Scientist: The target is a DUF2285 domain-containing protein from an unclassified Mesorhizobium.

Target sequence: MKPGLLEEVPWSDDSMTVYDKENYTIYLQILDACADNATIEEMAELILGIDPALEPVRARNAVRSHIDRANWMVTTGSKHLFAG

Starting minibinder: LSAREIRRRQLIRMAARLQRVATDARRDLADLRRNPNATPEKIRQGEDYLEMLEEVVRGLRAQI

This is the structural model for those sequences.
Amino acid sequence: MKPGLLEEVPWSDDSMTVYDKENYTIYLQILDACADNATIEEMAELILGIDPALEPVRARNAVRSHIDRANWMVTTGSKHLFAG
Amino acid sequence: LSAREIRRRQLIRMAARLQRVATDARRDLADLRRNPNATPEKIRQGEDYLEMLEEVVRGLRAQI
Repeated sequence: MKPGLLEEVPWSDDSMTVYDKENYTIYLQILDACADNATIEEMAELILGIDPALEPVRARNAVRSHIDRANWMVTTGSKHLFAG
Repeated sequence: LSAREIRRRQLIRMAARLQRVATDARRDLADLRRNPNATPEKIRQGEDYLEMLEEVVRGLRAQI
């Protein structure tokens, strides 16, 4: 896995995290790859630096958690942060 | 298509997506500022989010 990345993305419903600020480009790469129909294995290896053959569970968990947070940040998170 | 051009097109797509997110966030922040129930802390959180989005857009475009 690339330095500084986590298998489980730190989660807050109320704010950006330090991880979000430092890794927002990773989220964009994940979302761009999803739009391009990349597989979980491709995203794990090419974006997160996890070998999906050696660590298949870690690869799947890391990609899923990054997809979930990336989607939250660009859709639900925007609305949640601004809900009064 | 060269590797450099593939990278450039990716940066353009990511910057365009994030610009749309930032445009929506700017509108949402303006709405939040007009909401009488909004707290200063909530407004500051929205401002921090928008500032981060704009900084990332600038960084992506600088790499194009």

Every structure and binding outcome here is computed rather than measured.

Does Q10N+L32W in the binder leave binding unchanged?

Colleague: No, predicted binding falls sharply, and the variant has no reliable placement on the target. Both positions lie in the binder's first helix, where Q10 only grazes target Q29 and D32, while L32 rests against target F82. Tryptophan may be too bulky there, though the two mutations aren't separated. The starting design remains the parent.

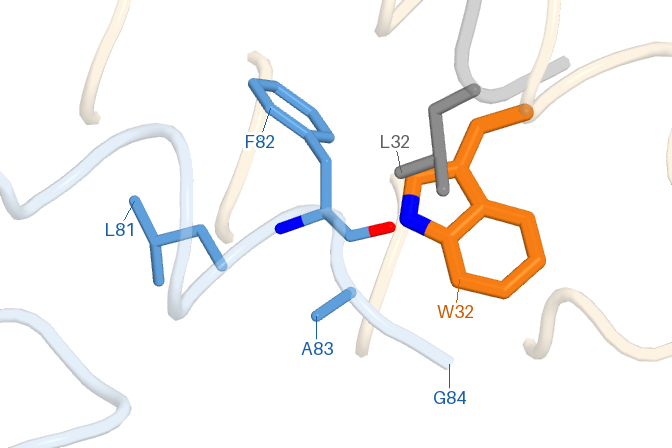
Binder mutation L32W is shown near target L81, F82, A83 and G84, with the old side chain gray, the new one orange and target residues blue. Each close-up shows one of several predicted models, with close polar atoms joined by dashes; the discussion ignores those that don't recur across predictions.

Scientist: Does E41A weaken the interaction between the binder and the target?

Colleague: No, the modelled interaction tightens, and this variant becomes the parent. Position 41, in the second helix, makes no lasting target contact as glutamate or alanine. Elsewhere, binder Q45 gains hydrogen bonds to the backbone of target D14 and L81, while binder Y49 loses contact with target M16. The benefit appears to be indirect.

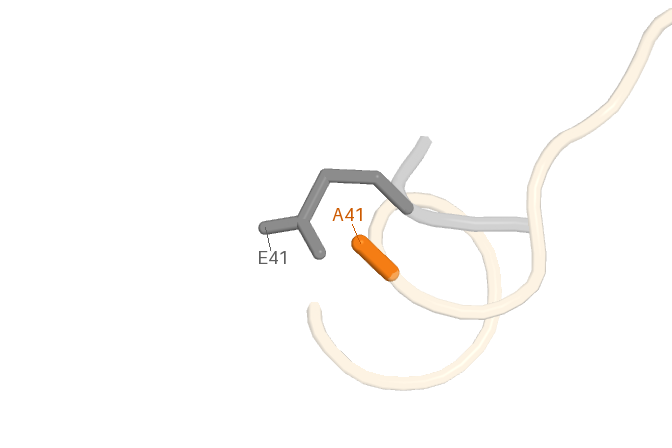
Binder mutation E41A is shown, with no target residue close enough to draw.

Scientist: Does R7E+D28Y leave binding intact?

Colleague: Yes, and it improves predicted binding, so both first-helix mutations carry forward. Binder R7 only brushes target Q29, and E7 has no steady partner. Binder D28 touches target F82, whereas Y28 lies against both K79 and F82. An aromatic ring plausibly suits that phenylalanine and the lysine's hydrocarbon stem, but neither mutation can take sole credit. Binder Y49 also regains target M16 and hydrogen-bonds to target Y24, while binder M52 loses target K21.

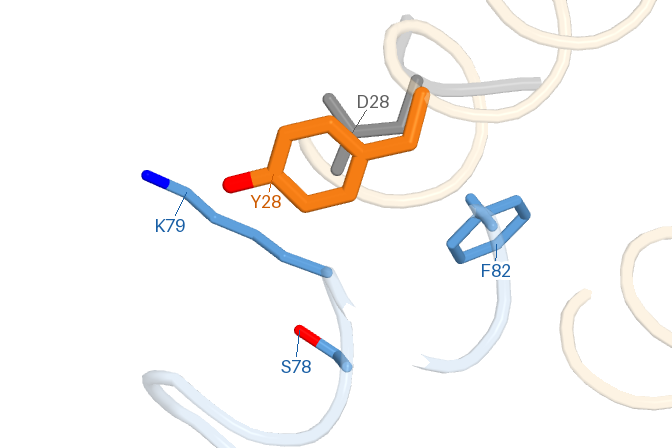
Binder mutation D28Y is shown with target S78, K79 and F82.

Scientist: Is the Y28D+Y49F variant worth pursuing for binding?

Colleague: No, it is predicted to bind far worse than the parent. Returning binder position 28 to aspartate keeps the contact with target F82 but gives up K79. In the second helix, F49 still nestles among target M16, M73, S78, L81 and F82. Lacking the hydroxyl, however, it loses the hydrogen bonds to target Y24 and the M73 backbone. Either mutation, or both, could be responsible.

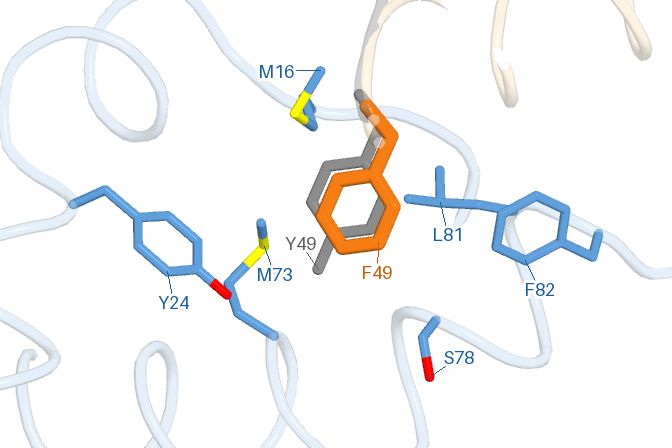
Binder mutation Y49F is shown among target M16, Y24, M73, S78, L81 and F82.

Scientist: Does the K42V variant enhance binding to the target?

Colleague: No, it greatly reduces predicted binding, leaving no convincing complex. In the parent, second-helix K42 hydrogen-bonds to the backbone of target H80 and L81 and lies along L81, F82 and A83. A target helix ends here, and free backbone carbonyls at such ends suit a positively charged amine. Valine has neither the amine nor the reach, which probably explains the loss.

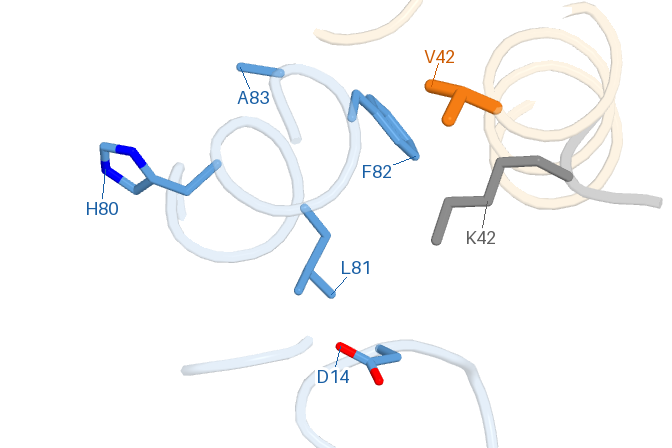
Binder mutation K42V is shown with target D14 and H80 through A83.

Scientist: Does L32Y leave binding unchanged?

Colleague: No, computed binding drops steeply, and the binder's position becomes uncertain. This time the leucine that meets target F82 is replaced alone. Together with the tryptophan variant, that suggests the spot accommodates a moderate aliphatic side chain better than a large ring.

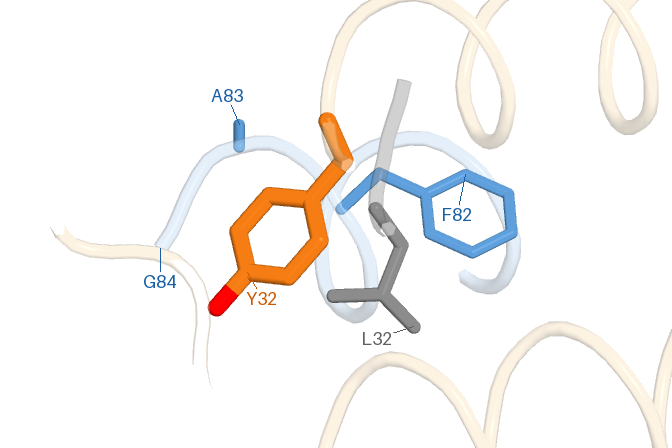
Binder mutation L32Y is shown beside target F82, A83 and G84.

Scientist: Does Y49E+L53W weaken the interaction?

Colleague: Yes, it severely weakens the predicted interaction, and no dependable arrangement emerges. The parent's Y49 fills a largely nonpolar patch around target M16, M73, L81 and F82, while its L53, a helical turn away, meets target Y24. Glutamate would put a charge in that patch, and tryptophan could crowd the target tyrosine. Their separate effects are unknown.

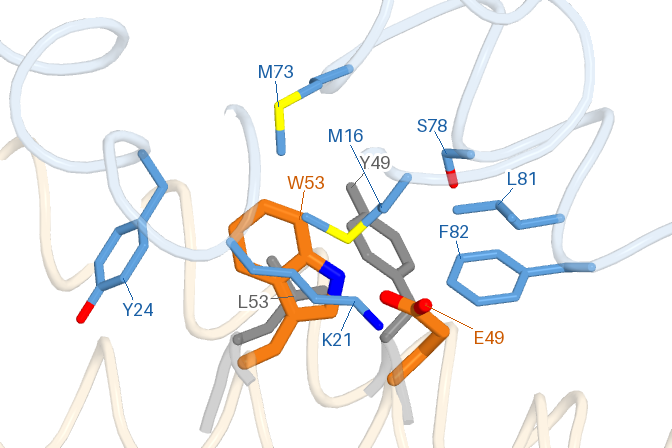
Binder mutations Y49E+L53W are shown with target M16, K21, Y24, M73, S78, L81 and F82.

Scientist: Does L18E+M52V leave binding intact?

Colleague: No, it badly impairs modelled binding, with no trustworthy complex to inspect. In the parent, first-helix L18 touches target Y24 and L28, and second-helix M52 touches target M16 and Y24. A carboxylate may be costly against this hydrophobic surface, and valine may fall short of methionine's partners.

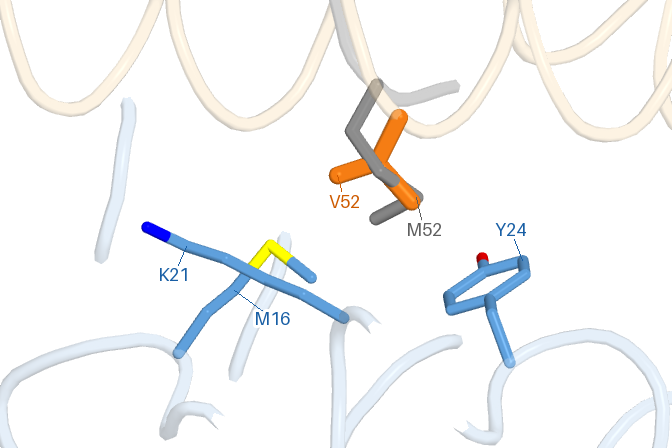
Binder mutation M52V is shown near target M16, K21 and Y24.

Scientist: Is R17Y+K42A worth pursuing for binding?

Colleague: No, it is expected to bind much worse, and it finds no clear docking position. The parent's first-helix R17 leans on target L31, a contact that tyrosine might disturb. Alanine at binder position 42 cannot make lysine's hydrogen bonds to the target backbone. Given K42V, that loss could be enough, so this says little about R17Y itself.

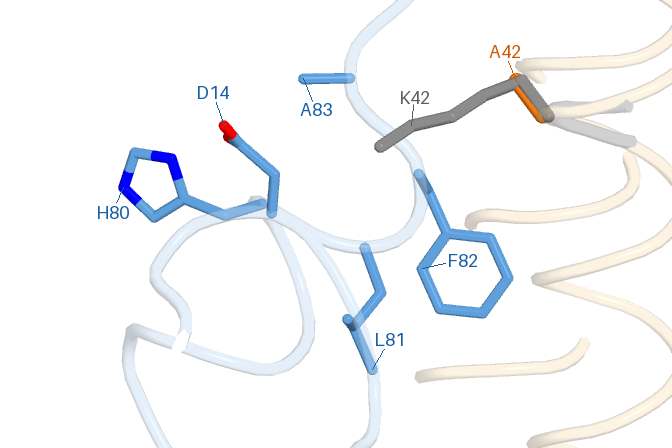
Binder mutation K42A is laid onto the parent's pose, near target D14 and H80 through A83.

Scientist: Does the K42I variant enhance binding?

Colleague: No, predicted binding is much reduced, and the binder cannot be placed with confidence. Isoleucine offers more hydrocarbon than valine for target L81, F82 and A83, but its side chain cannot hydrogen-bond to the H80 and L81 backbone. Hydrophobic bulk alone seems unable to replace the lysine.

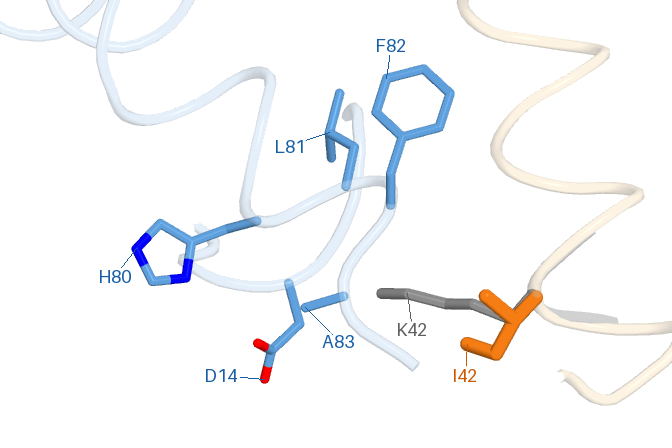
Binder mutation K42I is overlaid on the parent's pose, with target D14 and H80 through A83.

Scientist: Does Y28F+K42Q leave binding unchanged?

Colleague: No, computed binding goes far down, again without a credible complex. Binder F28 retains the ring that, in the parent, meets target K79 and F82. Binder Q42 can donate hydrogen bonds, but it is neutral and shorter than lysine. The other replacements at position 42 make K42Q the likelier cause, although Y28F may contribute.

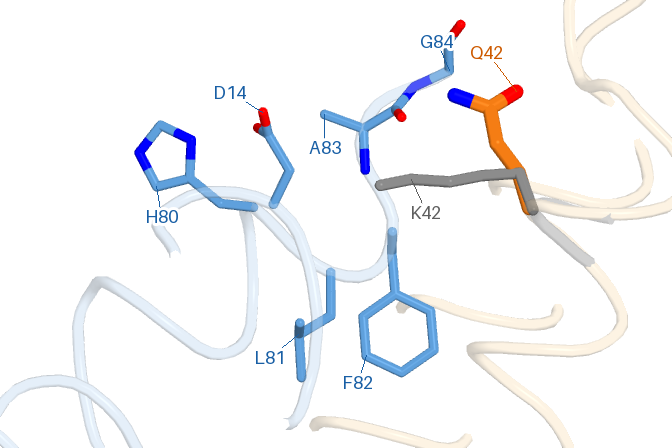
Binder mutation K42Q is superimposed on the parent's pose, beside target D14 and H80 through G84.

Scientist: Does L18A+D24E weaken the interaction?

Colleague: No, the predicted interaction tightens, and this becomes the parent. In the first helix, A18 keeps leucine's contact with target L28 but gives up target Y24. Binder position 24 has no steady partner before or after. Meanwhile, binder R17 picks up target L28, binder M52 reaches target K21, and binder V56 meets target Y24. The small alanine may let its neighbours settle closer, though its effect isn't separated from D24E.

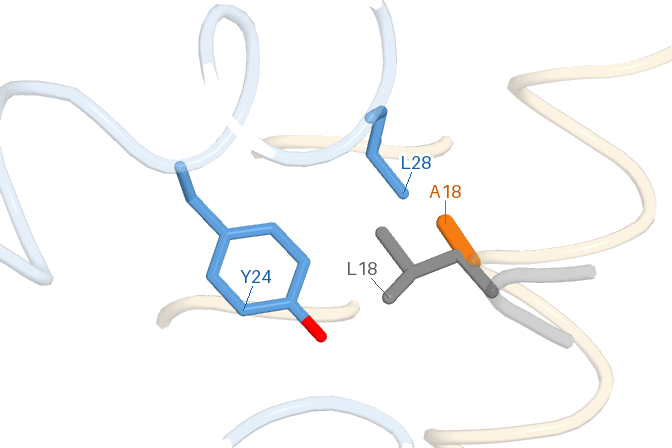
Binder mutation L18A is shown with target Y24 and L28.

Scientist: Does Q45N+L53V leave binding intact?

Colleague: Yes, predicted binding is essentially untouched, and the parent stays. Second-helix Q45 hydrogen-bonds to the backbone of target D14 and L81 and rests on S15, whereas the shorter N45 only skims D14. Binder V53 keeps leucine's contact with target Y24, and binder K42 loses its packing against target A83. The glutamine's hydrogen bonds therefore look dispensable here.

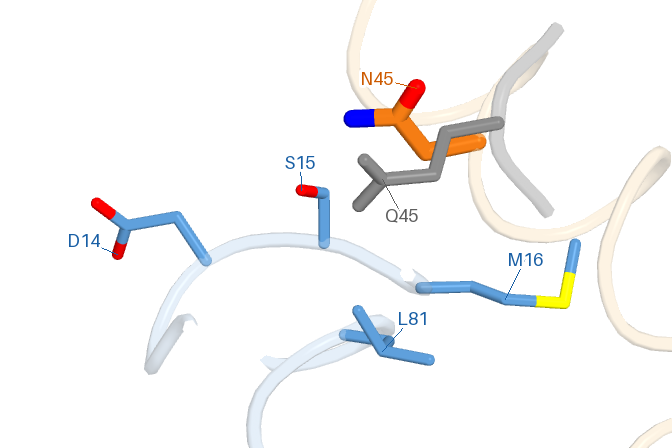
Binder mutation Q45N is shown near target D14, S15, M16 and L81.

Scientist: Is the M14F+L53M variant worth pursuing for binding?

Colleague: No, it is modelled as binding far worse, with no well-defined placement. The parent's first-helix M14 lies against target L28 and Q29, and its L53 against target Y24. A rigid phenyl ring may not fit where flexible methionine does. Still, tolerating valine at binder position 53 doesn't guarantee tolerating methionine, so the cause remains open.

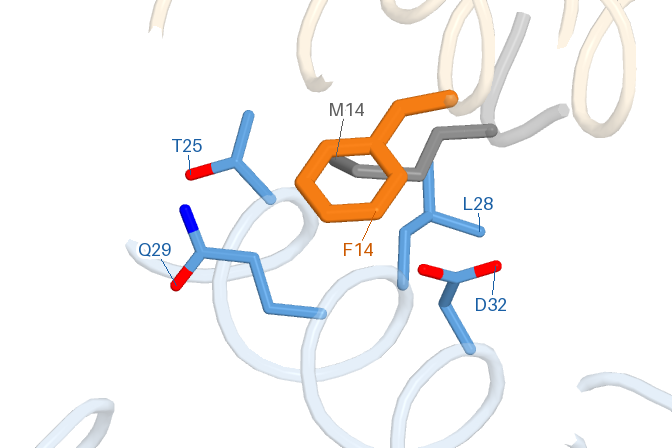
Binder mutation M14F is shown with target T25, L28, Q29 and D32.

Scientist: Does the Q45E+Y49F variant enhance binding?

Colleague: No, predicted binding is about the same, so neither mutation is kept. Binder E45 loses glutamine's backbone hydrogen bonds and only brushes target D14 and S15. Binder F49 loses the bond to the target M73 backbone but still sits against M73, S78, L81 and F82. Binder K42 also stops packing against target F82 and A83.

Scientist: How does that square with Y28D+Y49F?

Colleague: The hydroxyl appears optional in this parent. The earlier drop may reflect the loss of binder Y28, or of the hydrogen bond to target Y24, which this parent already lacks.

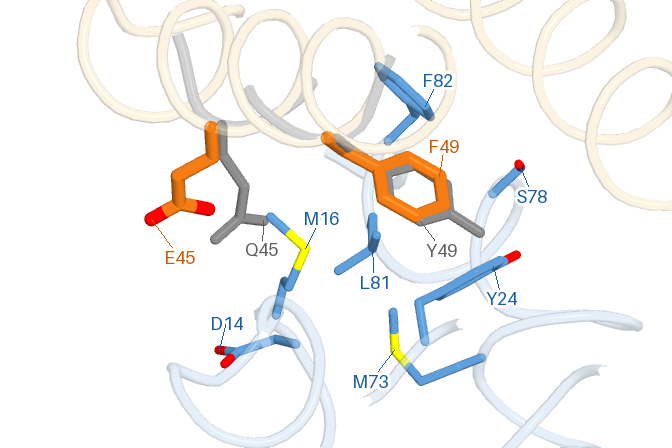
Binder mutations Q45E+Y49F are shown with target D14, M16, Y24, M73, S78, L81 and F82.

Scientist: Does Q10A+R17L leave binding unchanged?

Colleague: Yes, computed binding is effectively unchanged, and the parent is retained. Binder position 10 scarcely reaches target D32 either way. Binder L17 keeps arginine's contacts with target L28 and L31 but loses V74, while binder M14 gains target D32. This suggests that the arginine serves mainly through its hydrocarbon stem.

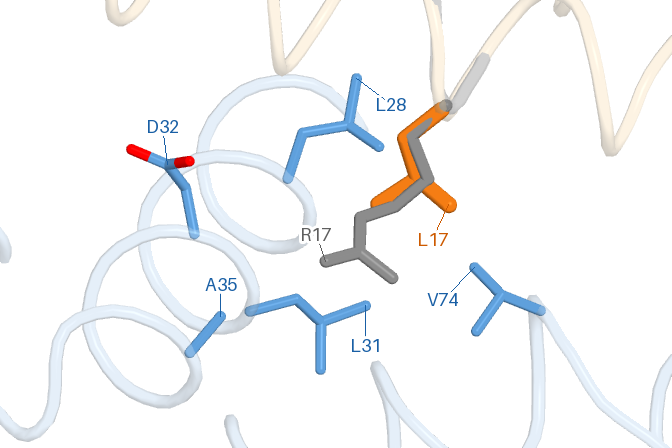
Binder mutation R17L is shown among target L28, L31, D32, A35 and V74.

Scientist: Does A18I+V56S weaken the interaction?

Colleague: Yes, the predicted interaction is far weaker. Binder I18 touches target V74 instead of L28, while second-helix S56 keeps valine's contact with target Y24 and adds L28. Binder R13 loses its salt bridge to target D32, and binder M14 trades target L28 and Q29 for L31. A new hydrogen bond from binder Q10 to target D36 and a salt bridge from binder D48 to target K21 don't compensate. Branched isoleucine may displace the first helix, or polar serine may suit this nonpolar surface poorly.

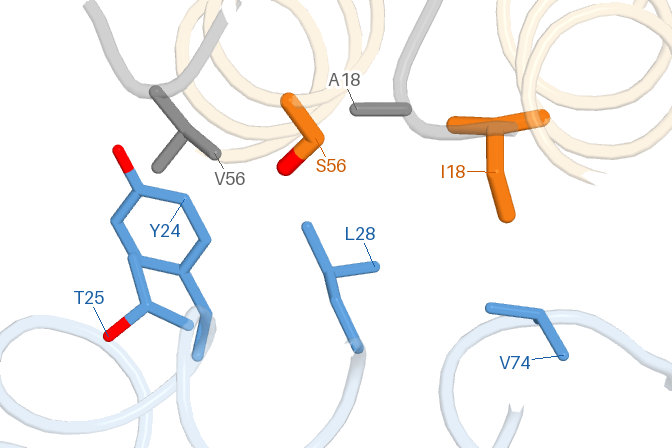
Binder mutations A18I+V56S are shown with target Y24, T25, L28 and V74.

Scientist: Which design is best overall?

Colleague: The one carrying R7E+L18A+D24E+D28Y+E41A. It has a confidently modelled interface and is predicted to bind far better than the start.

Final sequence: LSAREIERRQLIRMAARAQRVATEARRYLADLRRNPNATPAKIRQGEDYLEMLEEVVRGLRAQI

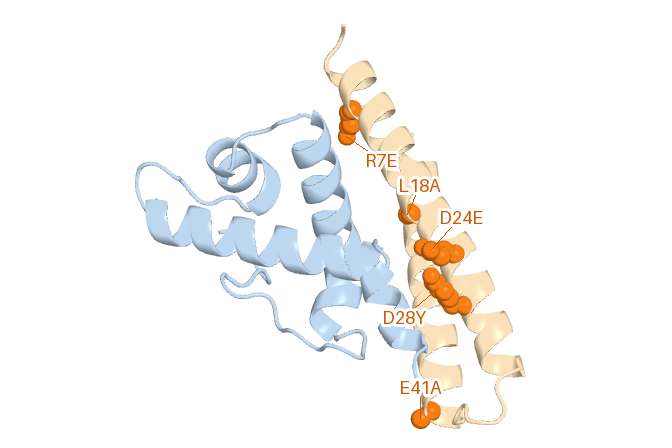
The whole final complex is shown with the target pale blue, the binder pale orange and side chains that differ from the start as orange spheres.

Scientist: What does this target want from a binder?

Colleague: The predictions favor lysine at binder position 42, reaching the target backbone around H80 and L81. They favor surrounding target F82 with binder A25, Y28, L29 and L32, plus an aromatic ring at 49. Along target Y24, L28 and V74, they favor modest nonpolar side chains, namely binder M14, A18, V21, M52, L53 and V56, with binder R13 pairing with target D32 nearby. Alanine is preferred over glutamate at binder position 41, while positions 10, 17, 45 and 53 allow some variation.

They argue most directly against replacing binder K42 or putting a large ring at 32. Paired mutations also caution, less certainly, against negative charge at binder positions 18 and 49, bulky rings at 14 and 53, and isoleucine at 18 together with serine at 56.